# Substitutions in a nanobody directed at a dipteran thioredoxin

The surface of dipteran thioredoxin covered by the nanobody ran from an exposed tryptophan beside the active site, across neighbouring loops, to an acidic stretch at the start of a helix. All structures and binding effects described here were predicted in silico, and none was measured.

Target sequence: MVYQVKDKADLDGQLTKAAGKLVVLDFFATWCGPCKMISPKLVELSAQYPDSVVILKIDVDDCEDIAMEYNISSMPTFVFLKNGDKIQEFAGANATRLEDVIKANI

Starting nanobody sequence: EVQLQASGGGLVQAGGSLRLSCAASRSLFNMTVAGWYRQAPGKQRELVASISRIGITYYPDSVKGRFAISRDNAENTVYLQMNSLKPEDTAVYYCNTQDKYGRQFWGQGTQVTVSS

Predicted complex (target, then binder):
Amino acid sequence: MVYQVKDKADLDGQLTKAAGKLVVLDFFATWCGPCKMISPKLVELSAQYPDSVVILKIDVDDCEDIAMEYNISSMPTFVFLKNGDKIQEFAGANATRLEDVIKANI
Amino acid sequence: EVQLQASGGGLVQAGGSLRLSCAASRSLFNMTVAGWYRQAPGKQRELVASISRIGITYYPDSVKGRFAISRDNAENTVYLQMNSLKPEDTAVYYCNTQDKYGRQFWGQGTQVTVSS
């Protein structure tokens, strides 16, 4: 599933619900063209692995506290979590890398 | 409602540097994004840098590693540091900001000319 996080409390709830799954945090902004262009790939990957992957979209302008917590400095940034632990992070709209990291950790 | 004043353009030799400034008439705290765009004669206006209220940036590949945007919310100013300038960077540069409703505010352009 792909879900847009409302605030920090919402993120914490979504992480709890996703226990045992790979969580992908997609830090995006509405003014970021590459963020929009990779969005269909996120939907596709979520649908391919519905029991193994949760994708949480985080608008850096609406959720500045979350973006600061994860030390986001550029757009887009993908953070990969499993059982609450960050296992990988990269910046840039690299669809191949996104898919490769997901497949390696499910 | 916000007025933007861009400055710092000029003539510079290839390989040189310029720093553009964009002063806002009121606080940028309520603006989500600020950015710089450029337009060369006969071309469409293109984004060259964006920065969020908390400092998250974006650059297209054409300027990545050469240009750096920064924002000083206390001074209500947005800067564009341009290094390793090329003749292809010659354009009128415009600063811009956007409020939470998507309304955009534009400064007057400042000419940057890079000679070979």

Residues were numbered sequentially along each chain, not by an antibody scheme. Initially, binder Val33, Ser50 and Ser52 lay against target Trp31. Binder Arg53 and Ile54 met target Glu64, binder Ile56 and Thr57 engaged the target loop spanning Ile72 to Met75, and binder Tyr58 rested on target Pro34. Each mutant was built on, and compared with, the best design so far, termed the incumbent.

## Val33Pro and Ser50Asp

Introduced into the binder, Val33Pro and Ser50Asp improved the predicted affinity. Both positions, in CDR1 and CDR2 respectively, still lay against target Trp31, while binder Thr32 gained packing and a hydrogen bond with target Asp61. Proline may have settled CDR1 in a favourable shape, although its contribution was not isolated. Both substitutions were carried forward.

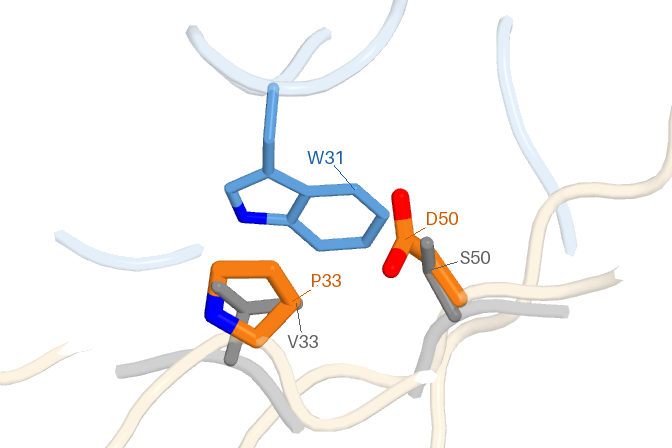
Val33Pro and Ser50Asp beside target Trp31, with old side chains in gray, new ones in orange and target residues in blue. Dashes in these pictures mark polar contacts in a single prediction; the text goes by what most predictions agree on, which may be fewer bonds.

## Pro33Asn and Ile54Val

The Pro33Asn and Ile54Val changes were predicted to hurt binding severely. No reliable complex was modelled, leaving the new contacts unknown. Asparagine put a polar group where proline had met target Trp31, and valine shortened the CDR2 side chain that had leaned on target Glu64.

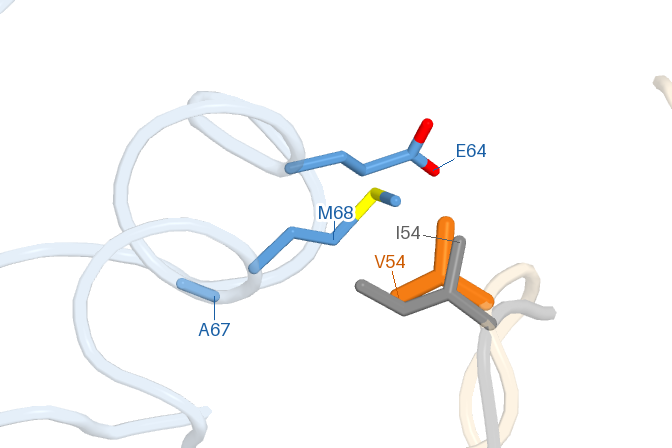
Ile54Val with target Glu64, Ala67 and Met68.

## Pro33Ala and Thr57Lys

With Pro33Ala and Thr57Lys, predicted binding deteriorated sharply relative to the incumbent. The mutant could not be placed with confidence. Alanine offered target Trp31 less surface than proline, while lysine added charge at a CDR2 position whose backbone had paired with target Ser73 and Met75. Either could have been responsible.

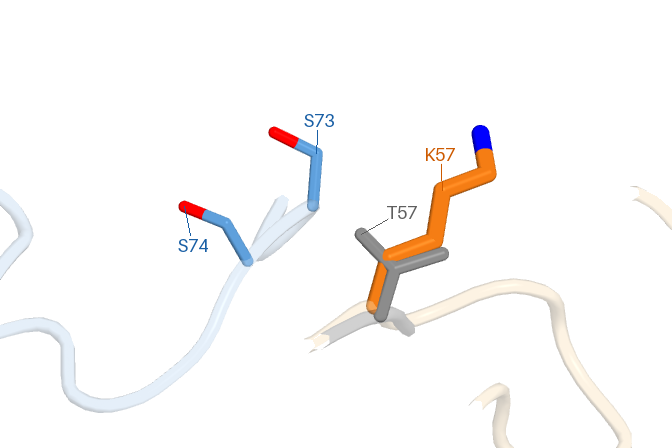
Thr57Lys with target Ser73 and Ser74.

## Thr32Arg and Tyr58Val

The mutant carrying Thr32Arg and Tyr58Val was classified as strongly affinity-enhancing in the prediction. In CDR1, arginine gave up the hydrogen bond to target Asp61 but stayed against it and formed a salt bridge with target Asp62. In CDR2, tyrosine had rested on target Pro34, whereas valine also reached Cys32 and Met75, suggesting that a compact hydrophobe fitted this nonpolar patch more closely. The mutant became the incumbent.

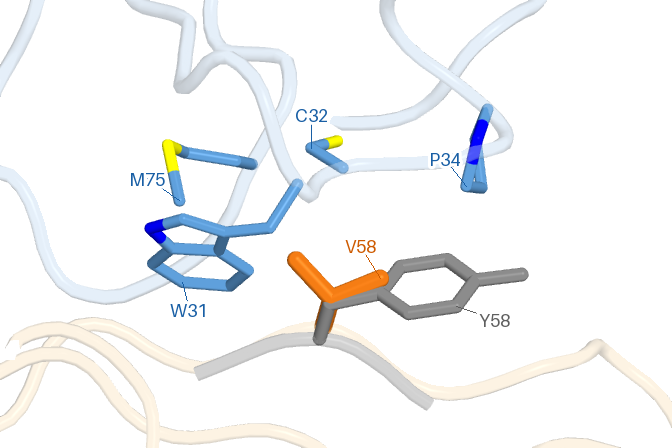
Tyr58Val with target Trp31, Cys32, Pro34 and Met75.

## Arg53Pro and Gly55Glu

Once in CDR2, Arg53Pro and Gly55Glu greatly compromised the predicted affinity. The salt bridge to target Glu64 disappeared, and proline only grazed Asp61 and Glu64. Glutamate, like the glycine before it, hardly reached target Ser73. The loop had thus become more negative beside an acidic surface, a plausible source of the loss.

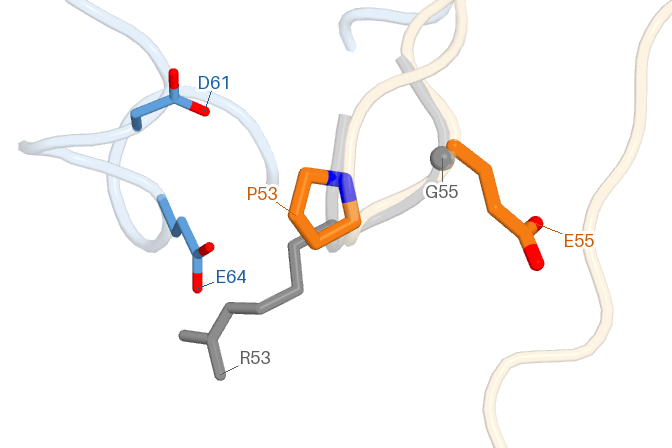
Arg53Pro and Gly55Glu with target Asp61 and Glu64.

## Met31Glu and Val58Tyr

The Met31Glu and Val58Tyr changes hurt predicted binding badly. No dependable binding mode emerged. Restoring tyrosine removed the valine that had fitted against target Cys32, Pro34 and Met75, but earlier designs had docked with tyrosine. The new CDR1 charge may therefore have contributed, even though binder Met31 had made no stable contact.

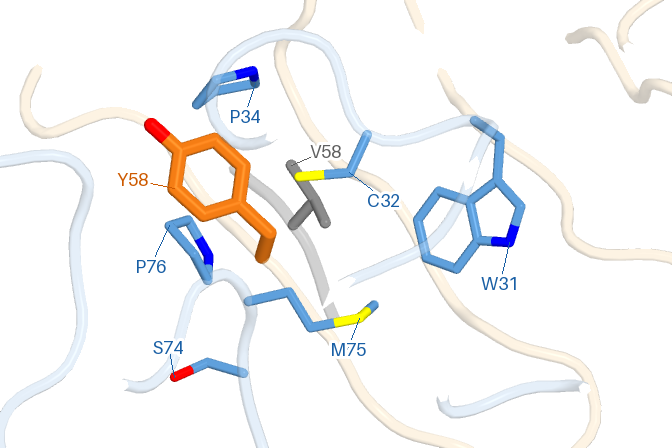
Val58Tyr with target Trp31, Cys32, Pro34 and Ser74 to Pro76.

## Thr57Trp and Gln98Trp

For Thr57Trp with Gln98Trp, computed binding fell below that of the incumbent. Binder Trp57 kept the hydrogen bonds to the target loop and added packing on Ser73 and Ser74. In CDR3, Trp98 lost the faint contact that glutamine had made with target Trp31. These contacts did not clearly explain the decline.

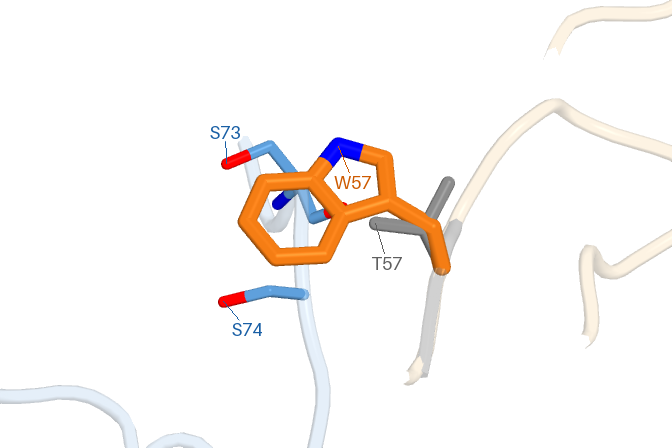
Thr57Trp with target Ser73 and Ser74.

## Ser52Gly and Thr57Ser

The Ser52Gly and Thr57Ser mutant was predicted to be strongly affinity-reducing. Binder Ser57 preserved the hydrogen bonds of threonine, and binder Arg32 even gained a salt bridge with target Asp61. Glycine, however, had almost no contact with target Trp31, against which Ser52 had packed. Lost packing and a more flexible CDR2 were plausible causes.

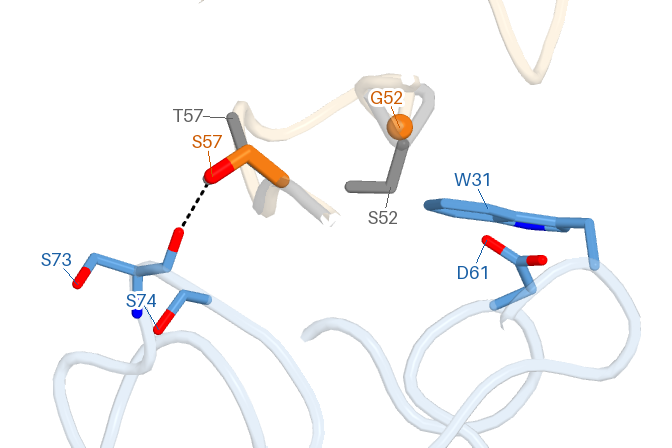
Ser52Gly and Thr57Ser with target Trp31, Asp61, Ser73 and Ser74.

## Ile51Leu and Ile56Leu

Placed in CDR2, Ile51Leu and Ile56Leu gave a much poorer predicted affinity. The position of the binder became uncertain. Binder Ile51 had only brushed target Trp31, but Ile56 had nestled among target Val60, Ile72, Ser73, Ser74 and Met75. Because leucine is similarly hydrophobic and differs in branching, shape probably mattered at one or both positions.

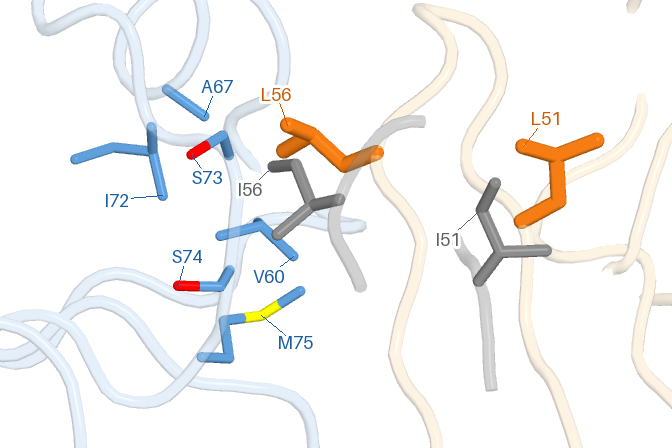
Ile51Leu and Ile56Leu with target Val60, Ala67 and Ile72 to Met75.

## Ile54Arg and Thr57Tyr

The Ile54Arg and Thr57Tyr changes were expected to hurt binding. Arginine retained the packing on target Glu64 and added a salt bridge to it. Tyrosine kept the backbone pairing and lay against target Ser73 and Ser74, but lost an additional hydrogen bond to the Ser73 backbone. The new contacts evidently did not offset the costs of this pair.

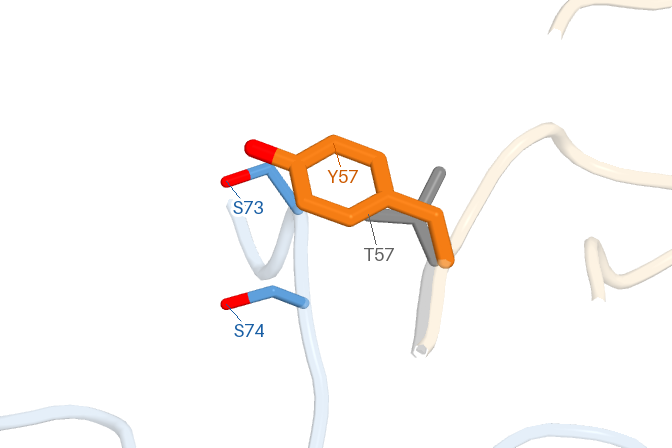
Thr57Tyr with target Ser73 and Ser74.

## Arg32Lys and Thr57Ile

With Arg32Lys and Thr57Ile, modelled binding deteriorated against the incumbent. Lysine remained on target Asp61 without bridging to Asp62. Isoleucine maintained the backbone pairing but not the additional hydrogen bond to target Ser73. Each substitution therefore removed a polar interaction, and either loss could have mattered.

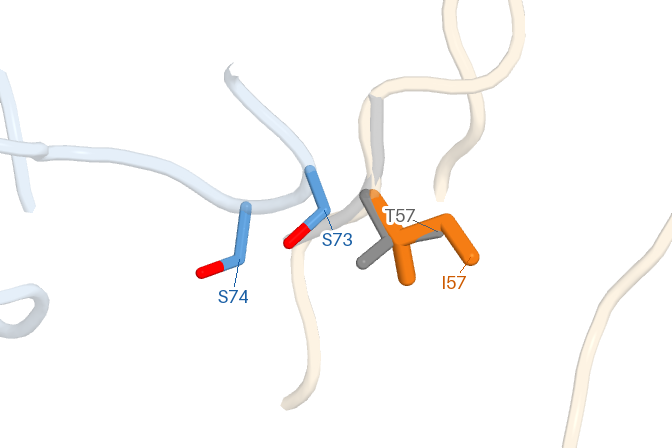
Thr57Ile with target Ser73 and Ser74.

## Arg32Ser and Ile51Val

The mutant combining Arg32Ser and Ile51Val was predicted to be affinity-enhancing. Serine exchanged the packing on target Asp61 and the salt bridge with Asp62 for a hydrogen bond to Asp61. Valine, like isoleucine, scarcely touched target Trp31. A short hydroxyl may have served as well as a long, flexible cation, although valine could have helped indirectly by adjusting CDR2. This mutant became the incumbent.

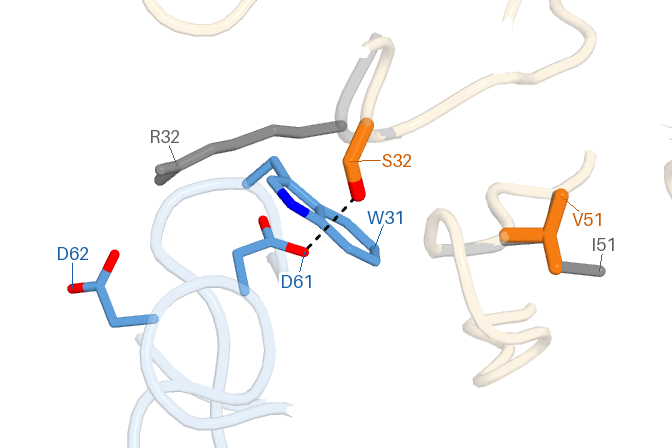
Arg32Ser and Ile51Val with target Trp31, Asp61 and Asp62.

## Ser32His and Arg53His

Introduced together, Ser32His and Arg53His left the predicted affinity severely compromised. Binder His32 lost the hydrogen bond to target Asp61 and found no lasting replacement. Binder His53 hydrogen-bonded to target Glu64 in place of the salt bridge. Histidine, being largely uncharged at neutral pH, was probably a poor partner for this acidic patch.

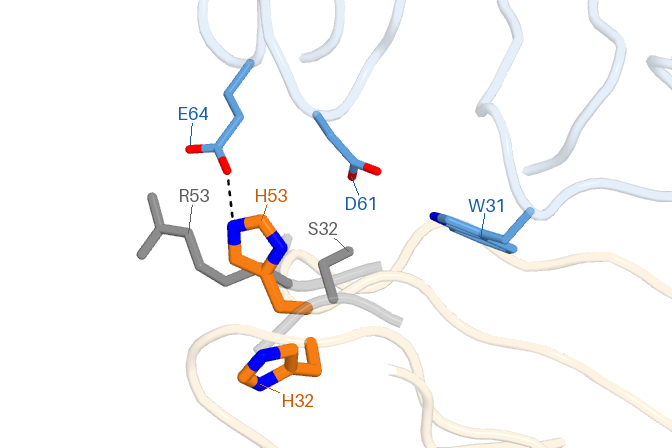
Ser32His and Arg53His with target Trp31, Asp61 and Glu64.

## Ser32Asn and Ile54Thr

The Ser32Asn and Ile54Thr changes weakened predicted binding. Asparagine still hydrogen-bonded to target Asp61, and threonine still lay against target Glu64, so the contacts offered no clear explanation. The smaller nonpolar surface of threonine was one possibility.

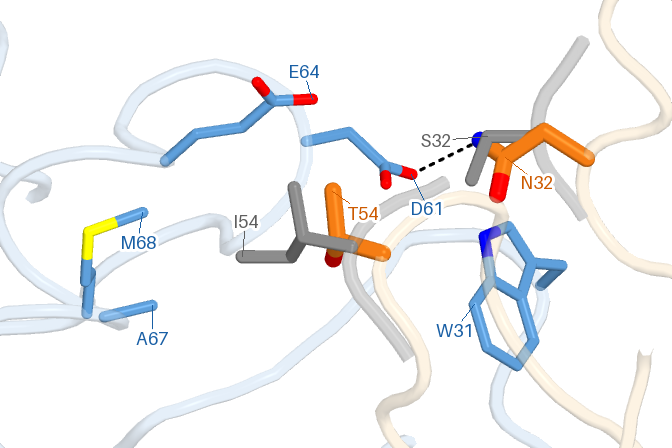
Ser32Asn and Ile54Thr with target Trp31, Asp61, Glu64, Ala67 and Met68.

## Pro33Ile and Asp50Ala

For Pro33Ile with Asp50Ala, computed binding dropped far below that of the incumbent. Both new side chains still met target Trp31, but binder Ser32 lost its hydrogen bond to target Asp61. Position 32 had first gained such a bond when Pro33 and Asp50 arrived, suggesting that one or both helped to position CDR1.

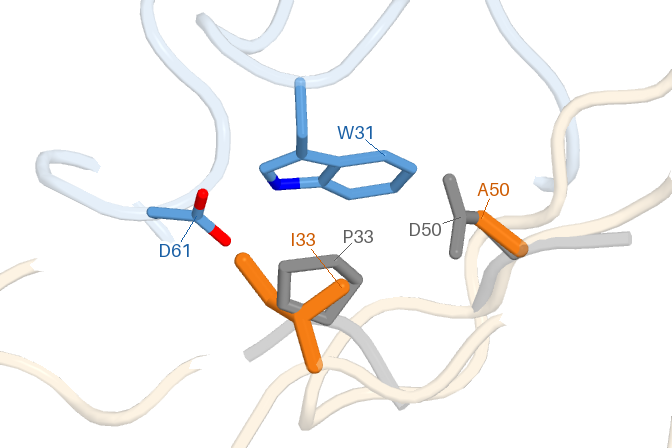
Pro33Ile and Asp50Ala with target Trp31 and Asp61.

## Arg53Lys and Ile56Val

The Arg53Lys and Ile56Val mutant was classed as affinity-reducing in the prediction. Lysine conserved the salt bridge with target Glu64. Valine held the target loop from Ile72 to Met75 but no longer reached Val60. Incomplete filling of this pocket was a likely cost, though lysine may also have been an imperfect replacement for arginine.

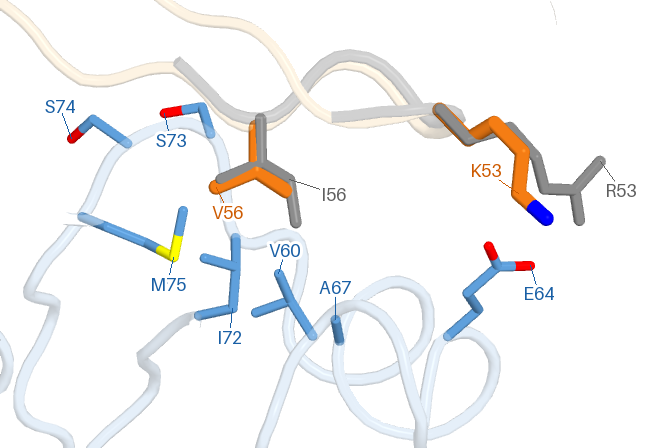
Arg53Lys and Ile56Val with target Val60, Glu64, Ala67 and Ile72 to Met75.

## Ser32Thr and Arg53Pro

Built into the binder, Ser32Thr and Arg53Pro greatly reduced the predicted affinity. Threonine kept the hydrogen bond to target Asp61 and added one to Trp31. Proline again abolished the salt bridge with target Glu64. A large loss with a different partner substitution strengthened the case against proline at this position.

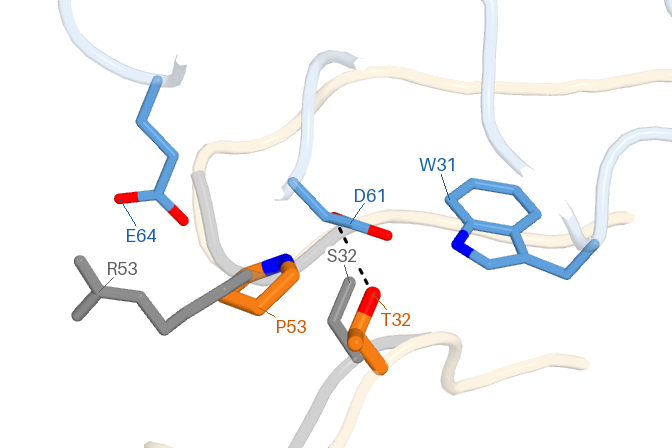
Ser32Thr and Arg53Pro with target Trp31, Asp61 and Glu64.

## Asp50Ser and Arg53Val

The Asp50Ser and Arg53Val changes were predicted to hurt binding substantially. Serine lay against target Trp31 as aspartate had, whereas valine lost the salt bridge to target Glu64 and made no persistent contact. The missing positive charge was the more apparent cause.

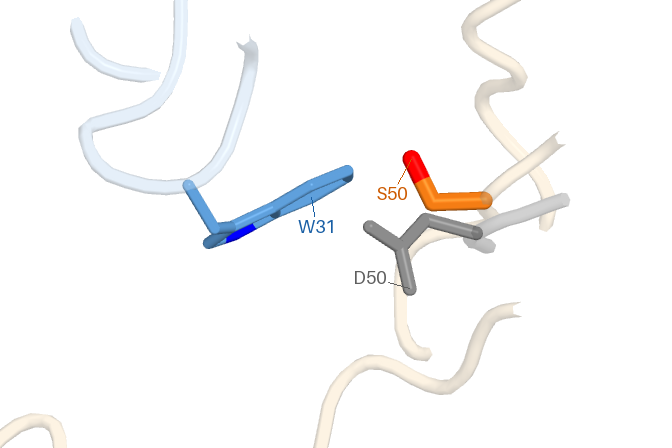
Asp50Ser with target Trp31.

## Asp50Ser and Ile56Asn

With Asp50Ser and Ile56Asn, predicted binding deteriorated steeply relative to the incumbent. No trustworthy complex was obtained. Since other designs had docked with Ser50 against target Trp31, suspicion fell on asparagine, a polar amide at a position that had faced the hydrophobic target residues Val60, Ile72 and Met75.

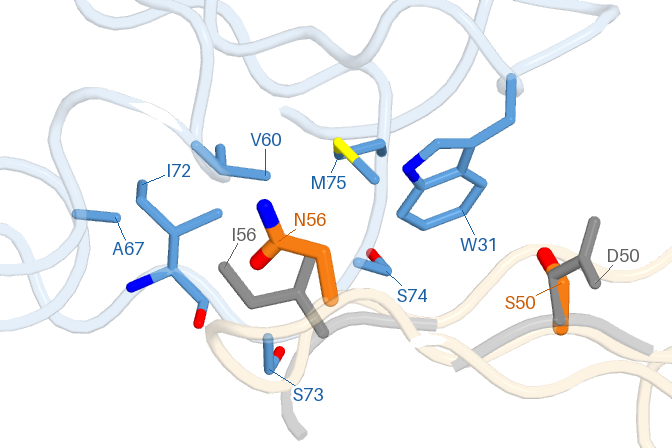
Asp50Ser and Ile56Asn, laid onto the earlier design's pose, with target Trp31, Val60, Ala67 and Ile72 to Met75.

## What this thioredoxin surface asked of a binder

The best design was the incumbent established by Arg32Ser and Ile51Val. It differed from the start by Thr32Ser, Val33Pro, Ser50Asp, Ile51Val and Tyr58Val, had a confidently modelled interface, and was predicted to bind far better.

Final nanobody sequence: EVQLQASGGGLVQAGGSLRLSCAASRSLFNMSPAGWYRQAPGKQRELVADVSRIGITVYPDSVKGRFAISRDNAENTVYLQMNSLKPEDTAVYYCNTQDKYGRQFWGQGTQVTVSS

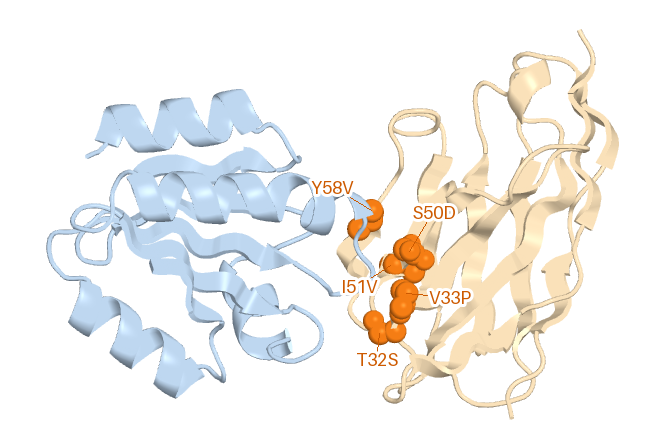
The final complex, with the target in pale blue, the binder in pale orange and side chains that differ from the start as orange spheres.

Because substitutions came in pairs, individual preferences remained inferences. The predictions favoured an interface carried by CDR2 and supported by CDR1, with binder Pro33, Asp50 and Ser52 around target Trp31. On the acidic patch, they favoured a small hydrogen-bond donor at binder position 32 for target Asp61, and a cation at 53, preferably arginine, for target Glu64, with Ile54 packed alongside. In the nonpolar regions, they favoured isoleucine at 56, long enough to reach target Val60, and compact valine at 58 against target Trp31, Cys32, Pro34 and Met75. Between these, binder Thr57 paired its backbone with target Ser73 and Met75, and no mutant that enlarged or shortened it fared better.

The predictions argued against removing the positive charge at binder position 53, replacing Pro33, stripping the side chain from 52, and making 56 shorter, differently branched or polar. Extra aromatic packing or salt bridges did not ensure better predicted binding when other contacts were lost.